Scientist: A phenylalanine juts from a helix of our target, the Agaricomycetes transcription factor Pcc1, and a nanobody sits over it.

Target: MDSDWHTINIEIPFASNKHALIVKQVIEVDAELQPHAVKRELSVRDDKLIATFRTLTVRLARLTLNGFLENVDLVVRTIEVFGEGAEQKAS

Starting nanobody: QVQLQESGGGLVQAGGSLRLSCAASAAIASAKFTGWYRQAPGKERAAAAAAVNNVVVYAADSVKGRFTISRDNAKNTVYLQMNSLKPEDTAVYYCAANSRYGGGFDYWGQGTQVTVSS

Here is the predicted structure of the unmutated complex.
Amino acid sequence: MDSDWHTINIEIPFASNKHALIVKQVIEVDAELQPHAVKRELSVRDDKLIATFRTLTVRLARLTLNGFLENVDLVVRTIEVFGEGAEQKAS
Amino acid sequence: QVQLQESGGGLVQAGGSLRLSCAASAAIASAKFTGWYRQAPGKERAAAAAAVNNVVVYAADSVKGRFTISRDNAKNTVYLQMNSLKPEDTAVYYCAANSRYGGGFDYWGQGTQVTVSS
Repeated sequence: MDSDWHTINIEIPFASNKHALIVKQVIEVDAELQPHAVKRELSVRDDKLIATFRTLTVRLARLTLNGFLENVDLVVRTIEVFGEGAEQKAS
Repeated sequence: QVQLQESGGGLVQAGGSLRLSCAASAAIASAKFTGWYRQAPGKERAAAAAAVNNVVVYAADSVKGRFTISRDNAKNTVYLQMNSLKPEDTAVYYCAANSRYGGGFDYWGQGTQVTVSS
């Protein structure tokens, strides 16, 4: 059964190239659960993570994008919470 | 309720290594985030290192390159490997984790003392 693939392209800027690379590493640890129906390409250019998702259905596109953004949010919040306040404490 | 328990602290000479464990009292399915905080005498609790999917995403400048985080899913245990320890690493170490991908910190341990003598 032939179907058109749905393509999502997204670029997310981060505070630095280092942060973009960290986010890419985190997302790459998770294997694609449905590799025949979802294709993922990730790259970093300057301070941006560039992600392309191709999916067989719109539902898979939504689920894939939501999962990706949840991972990005987790990493960004972790860096912000730990990085901005971690070493400035003195009692 | 899930509780975390740190262990593996103790007295160690400067330059030595120590591995801390953070064990959960119940299974934490798909926990992706782990964090380690420390509280030195007379200081506020501060973040030492944090990982997502076992990738260290944050390390305090004072510990960079010396601390790593790993995880044994079968045991519901997270480890902090501390190498090249310095007297200024002396602190009570606390672990934190969450039970869901994308959530904030849900659980904290009670702490384990690490003392580094010169």

Colleague: That is target F82, numbering each chain sequentially rather than by an antibody scheme. Every structure and binding effect here is computed, not measured.

Scientist: Take V to F at position 52, V to W at 57, Y to S at 101 and G to A at 104. In CDR2, V52 touches target V26, L74 and V75, and V57 touches I22, V75, T78 and I79; the others lack steady contacts. Would this hurt binding?

Colleague: Yes, it's predicted to hurt. No reliable pose emerges; perhaps the rings overcrowd spaces that suit valine.

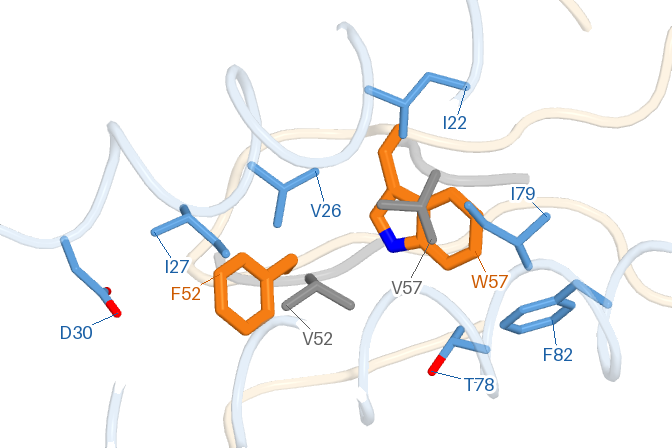
Substitutions at 52 and 57 near target V26 and I79, with old side chains gray, new ones orange and target residues blue. Throughout, dashed lines are the polar contacts of just the one model drawn; the text counts only contacts that most of the models share.

Scientist: Next, F to Y at 33, G to L at 35, Y to L at 101 and G to I at 103. F33 contacts target L74, T78 and F82; the glycines graze F82 and R77, respectively. Gain, loss or no change?

Colleague: No predicted change. Y33 keeps those contacts, and L35 meets target F82 as binder Y37 leaves it, possibly an even trade.

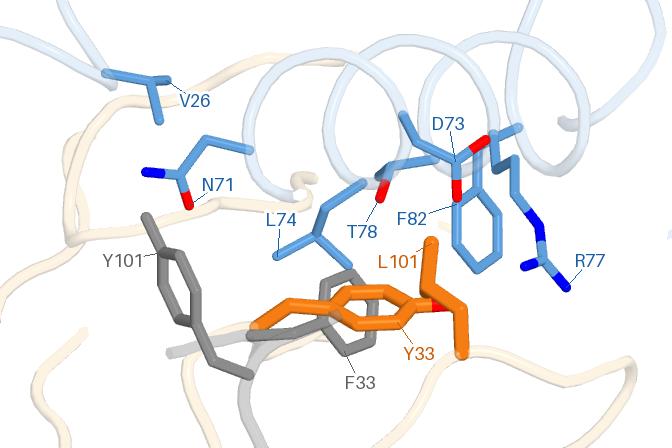
Substitutions at 33 and 101 near target L74, R77 and F82.

Scientist: Consider G to R at 103, which skims target R77, and Y to N at 107, which has no steady partner. Does affinity fall?

Colleague: No, it's predicted to rise, making this mutant the incumbent. R103 only brushes target V81 and N107 stays unengaged, so contacts don't explain it.

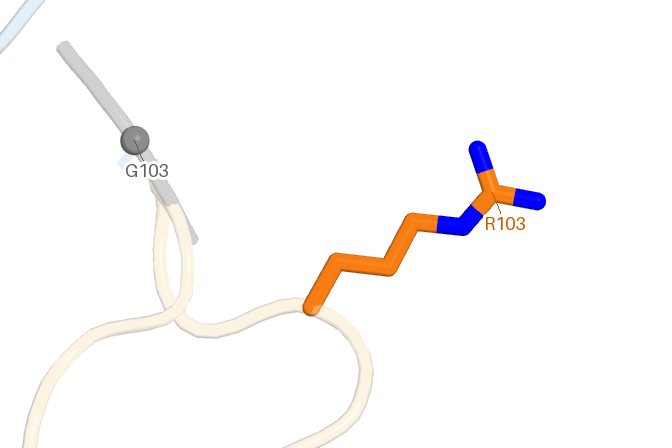
G to R at 103, with the old binder overlaid on the new pose and no target residue close enough to draw.

Scientist: Now Y to L at 58, which rests on target F82 and G83, and F to Y at 105, currently without steady contact. Improvement or regression?

Colleague: A large predicted regression, with no dependable pose. Leucine may cover target F82 less well than a flat ring does.

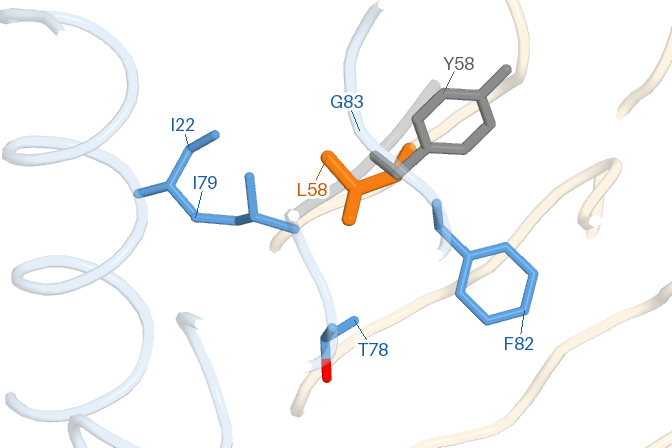
Y to L at 58 near target F82 and G83.

Scientist: Try V to L at 52, G to S at 102 and R to A at 103. V52 meets target V26, L74, V75 and T78; the other two graze V81, and G102 also F82. How does it rank?

Colleague: Far above the incumbent in predicted binding, so it takes over. The pose shifts: L52 lies against target V26, V75 and T78, S102 makes a backbone hydrogen bond with T78, and A103 meets F82. Binder Y101 gains target V26, N71 and a hydrogen bond to D30. Better seating of CDR3 plausibly outweighs contacts lost by binder K32 and Y37.

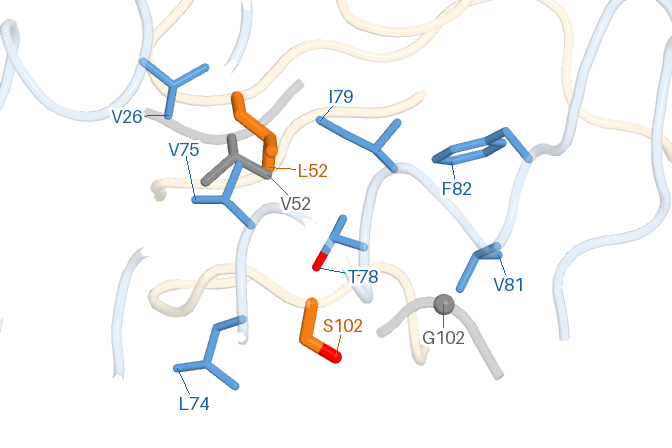
Substitutions at 52 and 102 near target V26, T78 and F82.

Scientist: What about K to F at 32, L to D at 52 and V to A at 55? K32 forms a salt bridge with target D30, L52 has that nonpolar patch, and V55 touches Q25 and V26. Would binding suffer?

Colleague: Yes, badly, the predictions say. In a different pose, F32 finds target V26, N71, L74 and V75, D52 keeps only V26, and A55 grazes A90. Losing the salt bridge and putting charge on a greasy surface probably both cost.

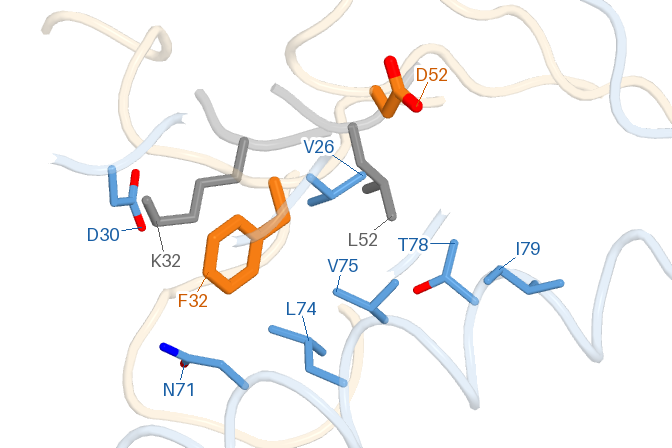
Substitutions at 32 and 52 near target V26, D30 and V75.

Scientist: Then F to Y at 33, L to N at 52, Y to R at 58 and S to D at 102. F33 touches target T78 and F82, L52 the patch, Y58 both F82 and A86, and S102 bonds to T78. Gain or loss?

Colleague: A heavy predicted loss, without a credible pose. Y33 was tolerated earlier, so suspicion falls on the other polar replacements.

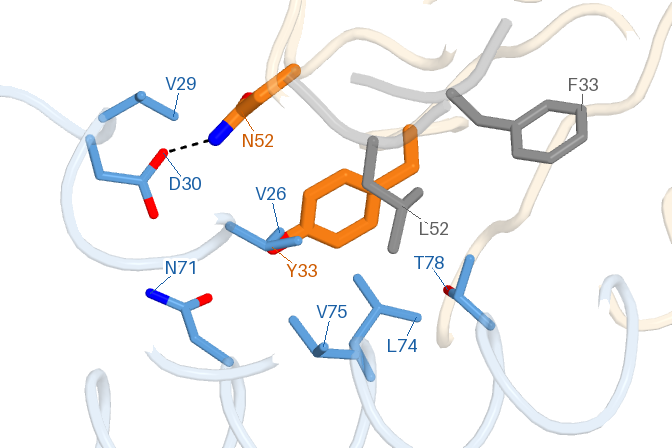
Substitutions at 33 and 52 near target V26, L74 and T78.

Scientist: Neither N54 nor N107 steadily touches the target. Do N to G at 54 and N to Y at 107 reduce affinity?

Colleague: Yes, sharply, as modelled. Neither gains a contact, and binder Y58 leaves target A86, which hardly explains so much. Glycine might loosen CDR2.

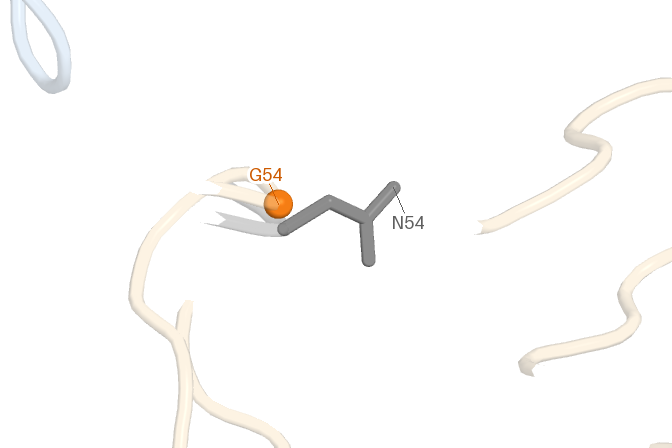
N to G at 54, with no target residue close enough to draw.

Scientist: Suppose V to L at 55, V to Y at 57 and Y to L at 101. V55 touches target Q25 and V26, V57 touches I79, and Y101 spans V26, N71, L74 and V75, hydrogen-bonding to D30 and T78. Improvement or regression?

Colleague: A steep predicted regression, and the pose is uncertain. L101 was tolerated before that position engaged the target; now it likely costs the hydroxyl's bond to target D30.

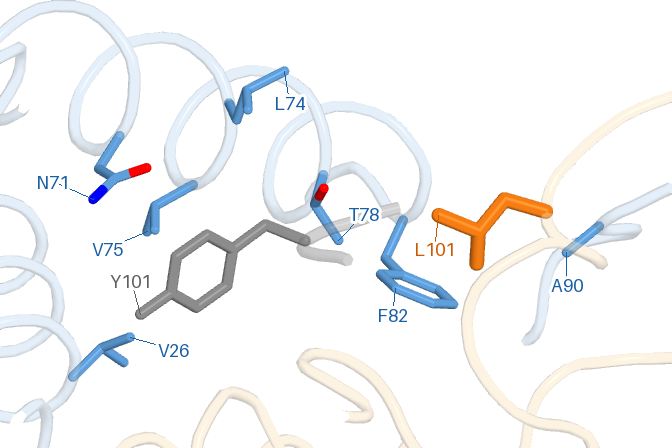
Y to L at 101, overlaid on the earlier design's pose, near target V26, N71 and L74.

Scientist: Take L to A at 52, N to S at 53 and Y to F at 58. L52 covers the patch; N53 touches target V26 and V29, hydrogen-bonding to D30 and V26's backbone; Y58 touches F82 and bonds to A86's backbone. Where does it rank?

Colleague: Far below the incumbent, by prediction, with no settled pose. Each substitution trims an engaged side chain, probably sacrificing packing and hydrogen bonds.

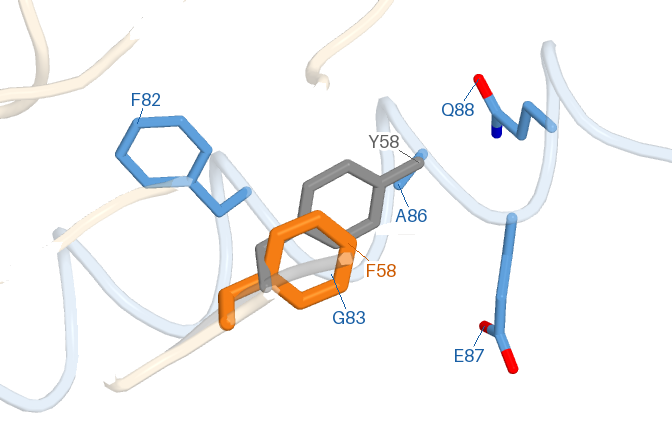
Y to F at 58 near target F82 and A86.

Scientist: Would F to W at 33, N to D at 53, Y to F at 58 and S to G at 102 hurt? F33 and Y58 lean on target F82, while N53 bonds to D30 and S102 to T78.

Colleague: Yes, severely, in the predictions; no trustworthy pose appears. Binder D53 might repel target D30, though it isn't tested alone.

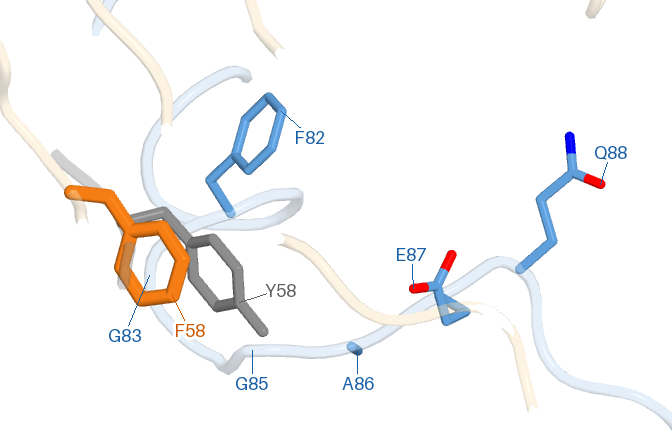
Y to F at 58 near target F82, G85 and A86.

Scientist: Consider L to I at 52, on target V26, V75 and T78, and V to I at 57, on I79. Gain, loss or no change?

Colleague: A predicted loss. I52 keeps those partners and I57 adds target I22, T78 and F82, but binder S102 loses its bond to T78, and N53 and Y58 lose some packing. The altered shapes may displace their neighbors.

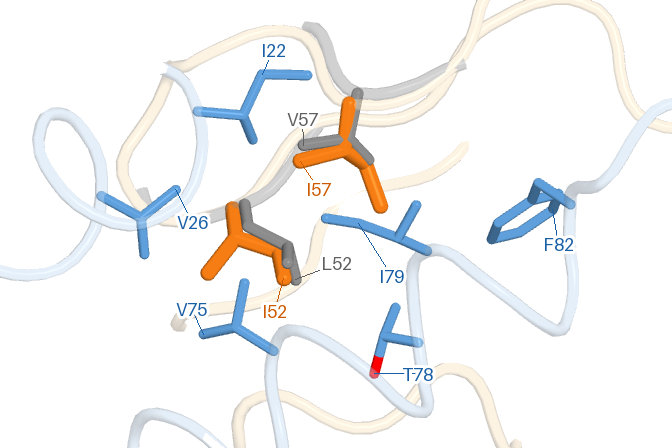
Substitutions at 52 and 57 near target I22, V26 and I79.

Scientist: Pair V to I at 57, on target I79, with N to S at 53, which bonds to V26 and D30. Does affinity drop?

Colleague: Yes, computed affinity drops steeply. The pose shifts, S53 retains only target V29, I57 moves to I22 and T78, and binder Y101 loses V26, D30 and N71. Serine is probably too short to replace asparagine's bonds.

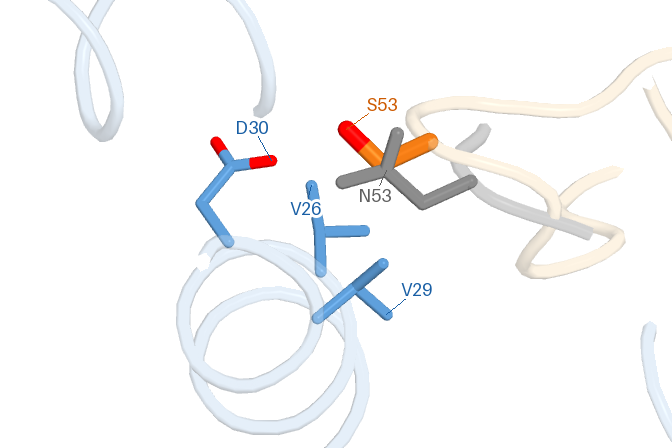
N to S at 53 near target V26, V29 and D30.

Scientist: Now V to L at 55, against target Q25 and V26, and A to N at 103, against F82. Improvement or regression?

Colleague: A major predicted regression, with no convincing pose. Crowding is possible, though position 103 held arginine in an earlier pose.

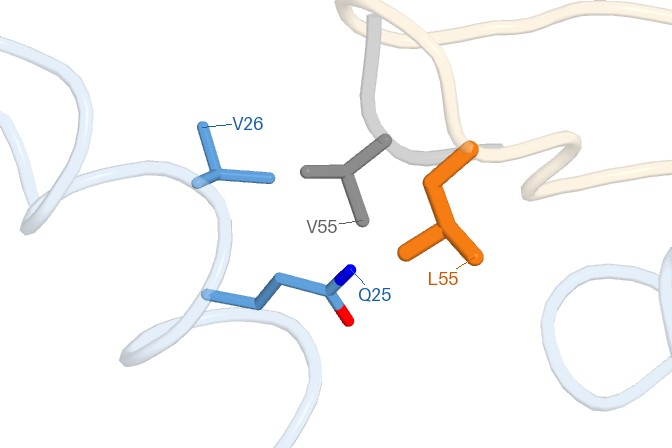
V to L at 55 near target Q25 and V26.

Scientist: Try A to F at 31, F to V at 33, G to D at 104 and F to M at 105. Only F33 has steady contacts, with target T78 and F82. How does it rank?

Colleague: Above the incumbent in predicted binding, so it takes over. V33 keeps target F82, M105 brushes it, and F31 and D104 stay unengaged. Binder L52 gains target I79, while N53 loses packing on V26 and Y101 on N71. Less bulk at 33 may let L52 settle, but no substitution is isolated.

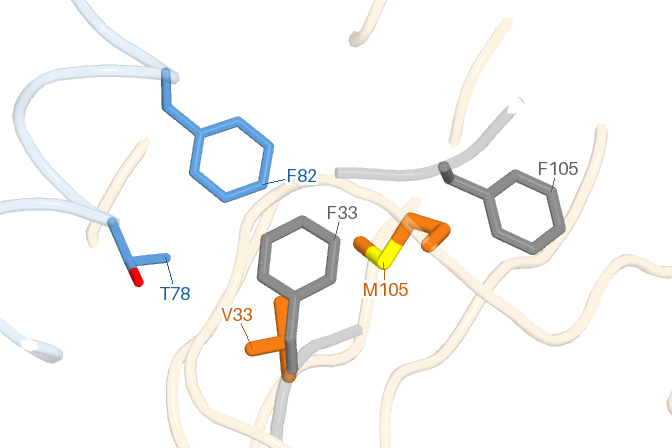
Substitutions at 33 and 105 near target T78 and F82.

Scientist: Take L to K at 52, V to I at 55 and Y to M at 58. L52 covers target V26, V75, T78 and I79, V55 touches Q25 and V26, and Y58 touches F82 and A86. Would that hurt?

Colleague: Yes, it's predicted to hurt greatly, leaving no reliable pose. Like aspartate and asparagine, lysine probably suits that nonpolar patch poorly.

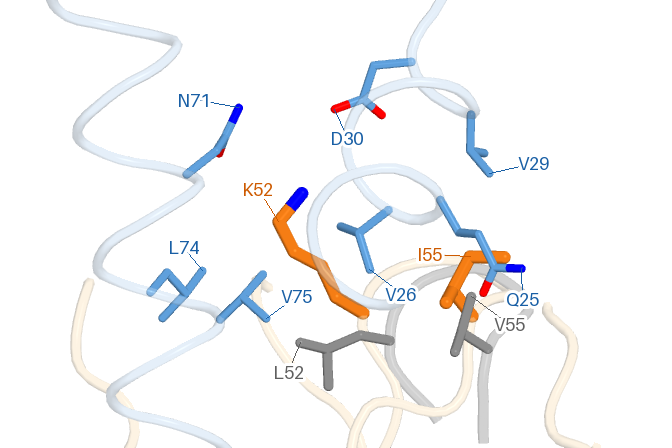
Substitutions at 52 and 55 near target Q25, V26 and V75.

Scientist: Which design is best overall?

Colleague: The mutant that introduces V33. It has a confidently modelled interface and is predicted to bind far better than the start, carrying forward F31, V33, L52, S102, A103, D104, M105 and N107.

Final nanobody: QVQLQESGGGLVQAGGSLRLSCAASAAIASFKVTGWYRQAPGKERAAAAAALNNVVVYAADSVKGRFTISRDNAKNTVYLQMNSLKPEDTAVYYCAANSRYSADMDNWGQGTQVTVSS

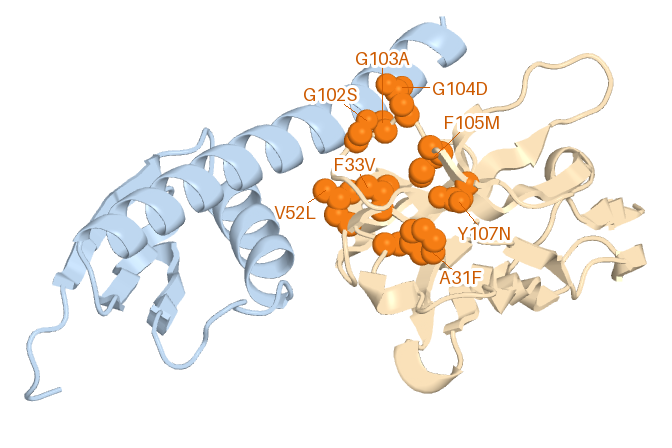
The final complex, target pale blue and binder pale orange, with side chains changed from the start as orange spheres.

Scientist: So what does this target want?

Colleague: The predictions favor nonpolar cover for target F82, from binder V33, A47, A50, A103 and the ring of Y58. They favor leucine at 52 against target V26, V75, T78 and I79, flanked by compact valines at 55 and 57. Target D30 takes a positive charge from binder K32 and hydrogen bonds from N53 and Y101, while Y101 and S102 make backbone hydrogen bonds with target T78.

Substitutions always come in groups, so individual blame is uncertain. Still, the predictions argue against polar or aromatic residues at 52, extra bulk at 55 or 57, and replacing N53 or Y58.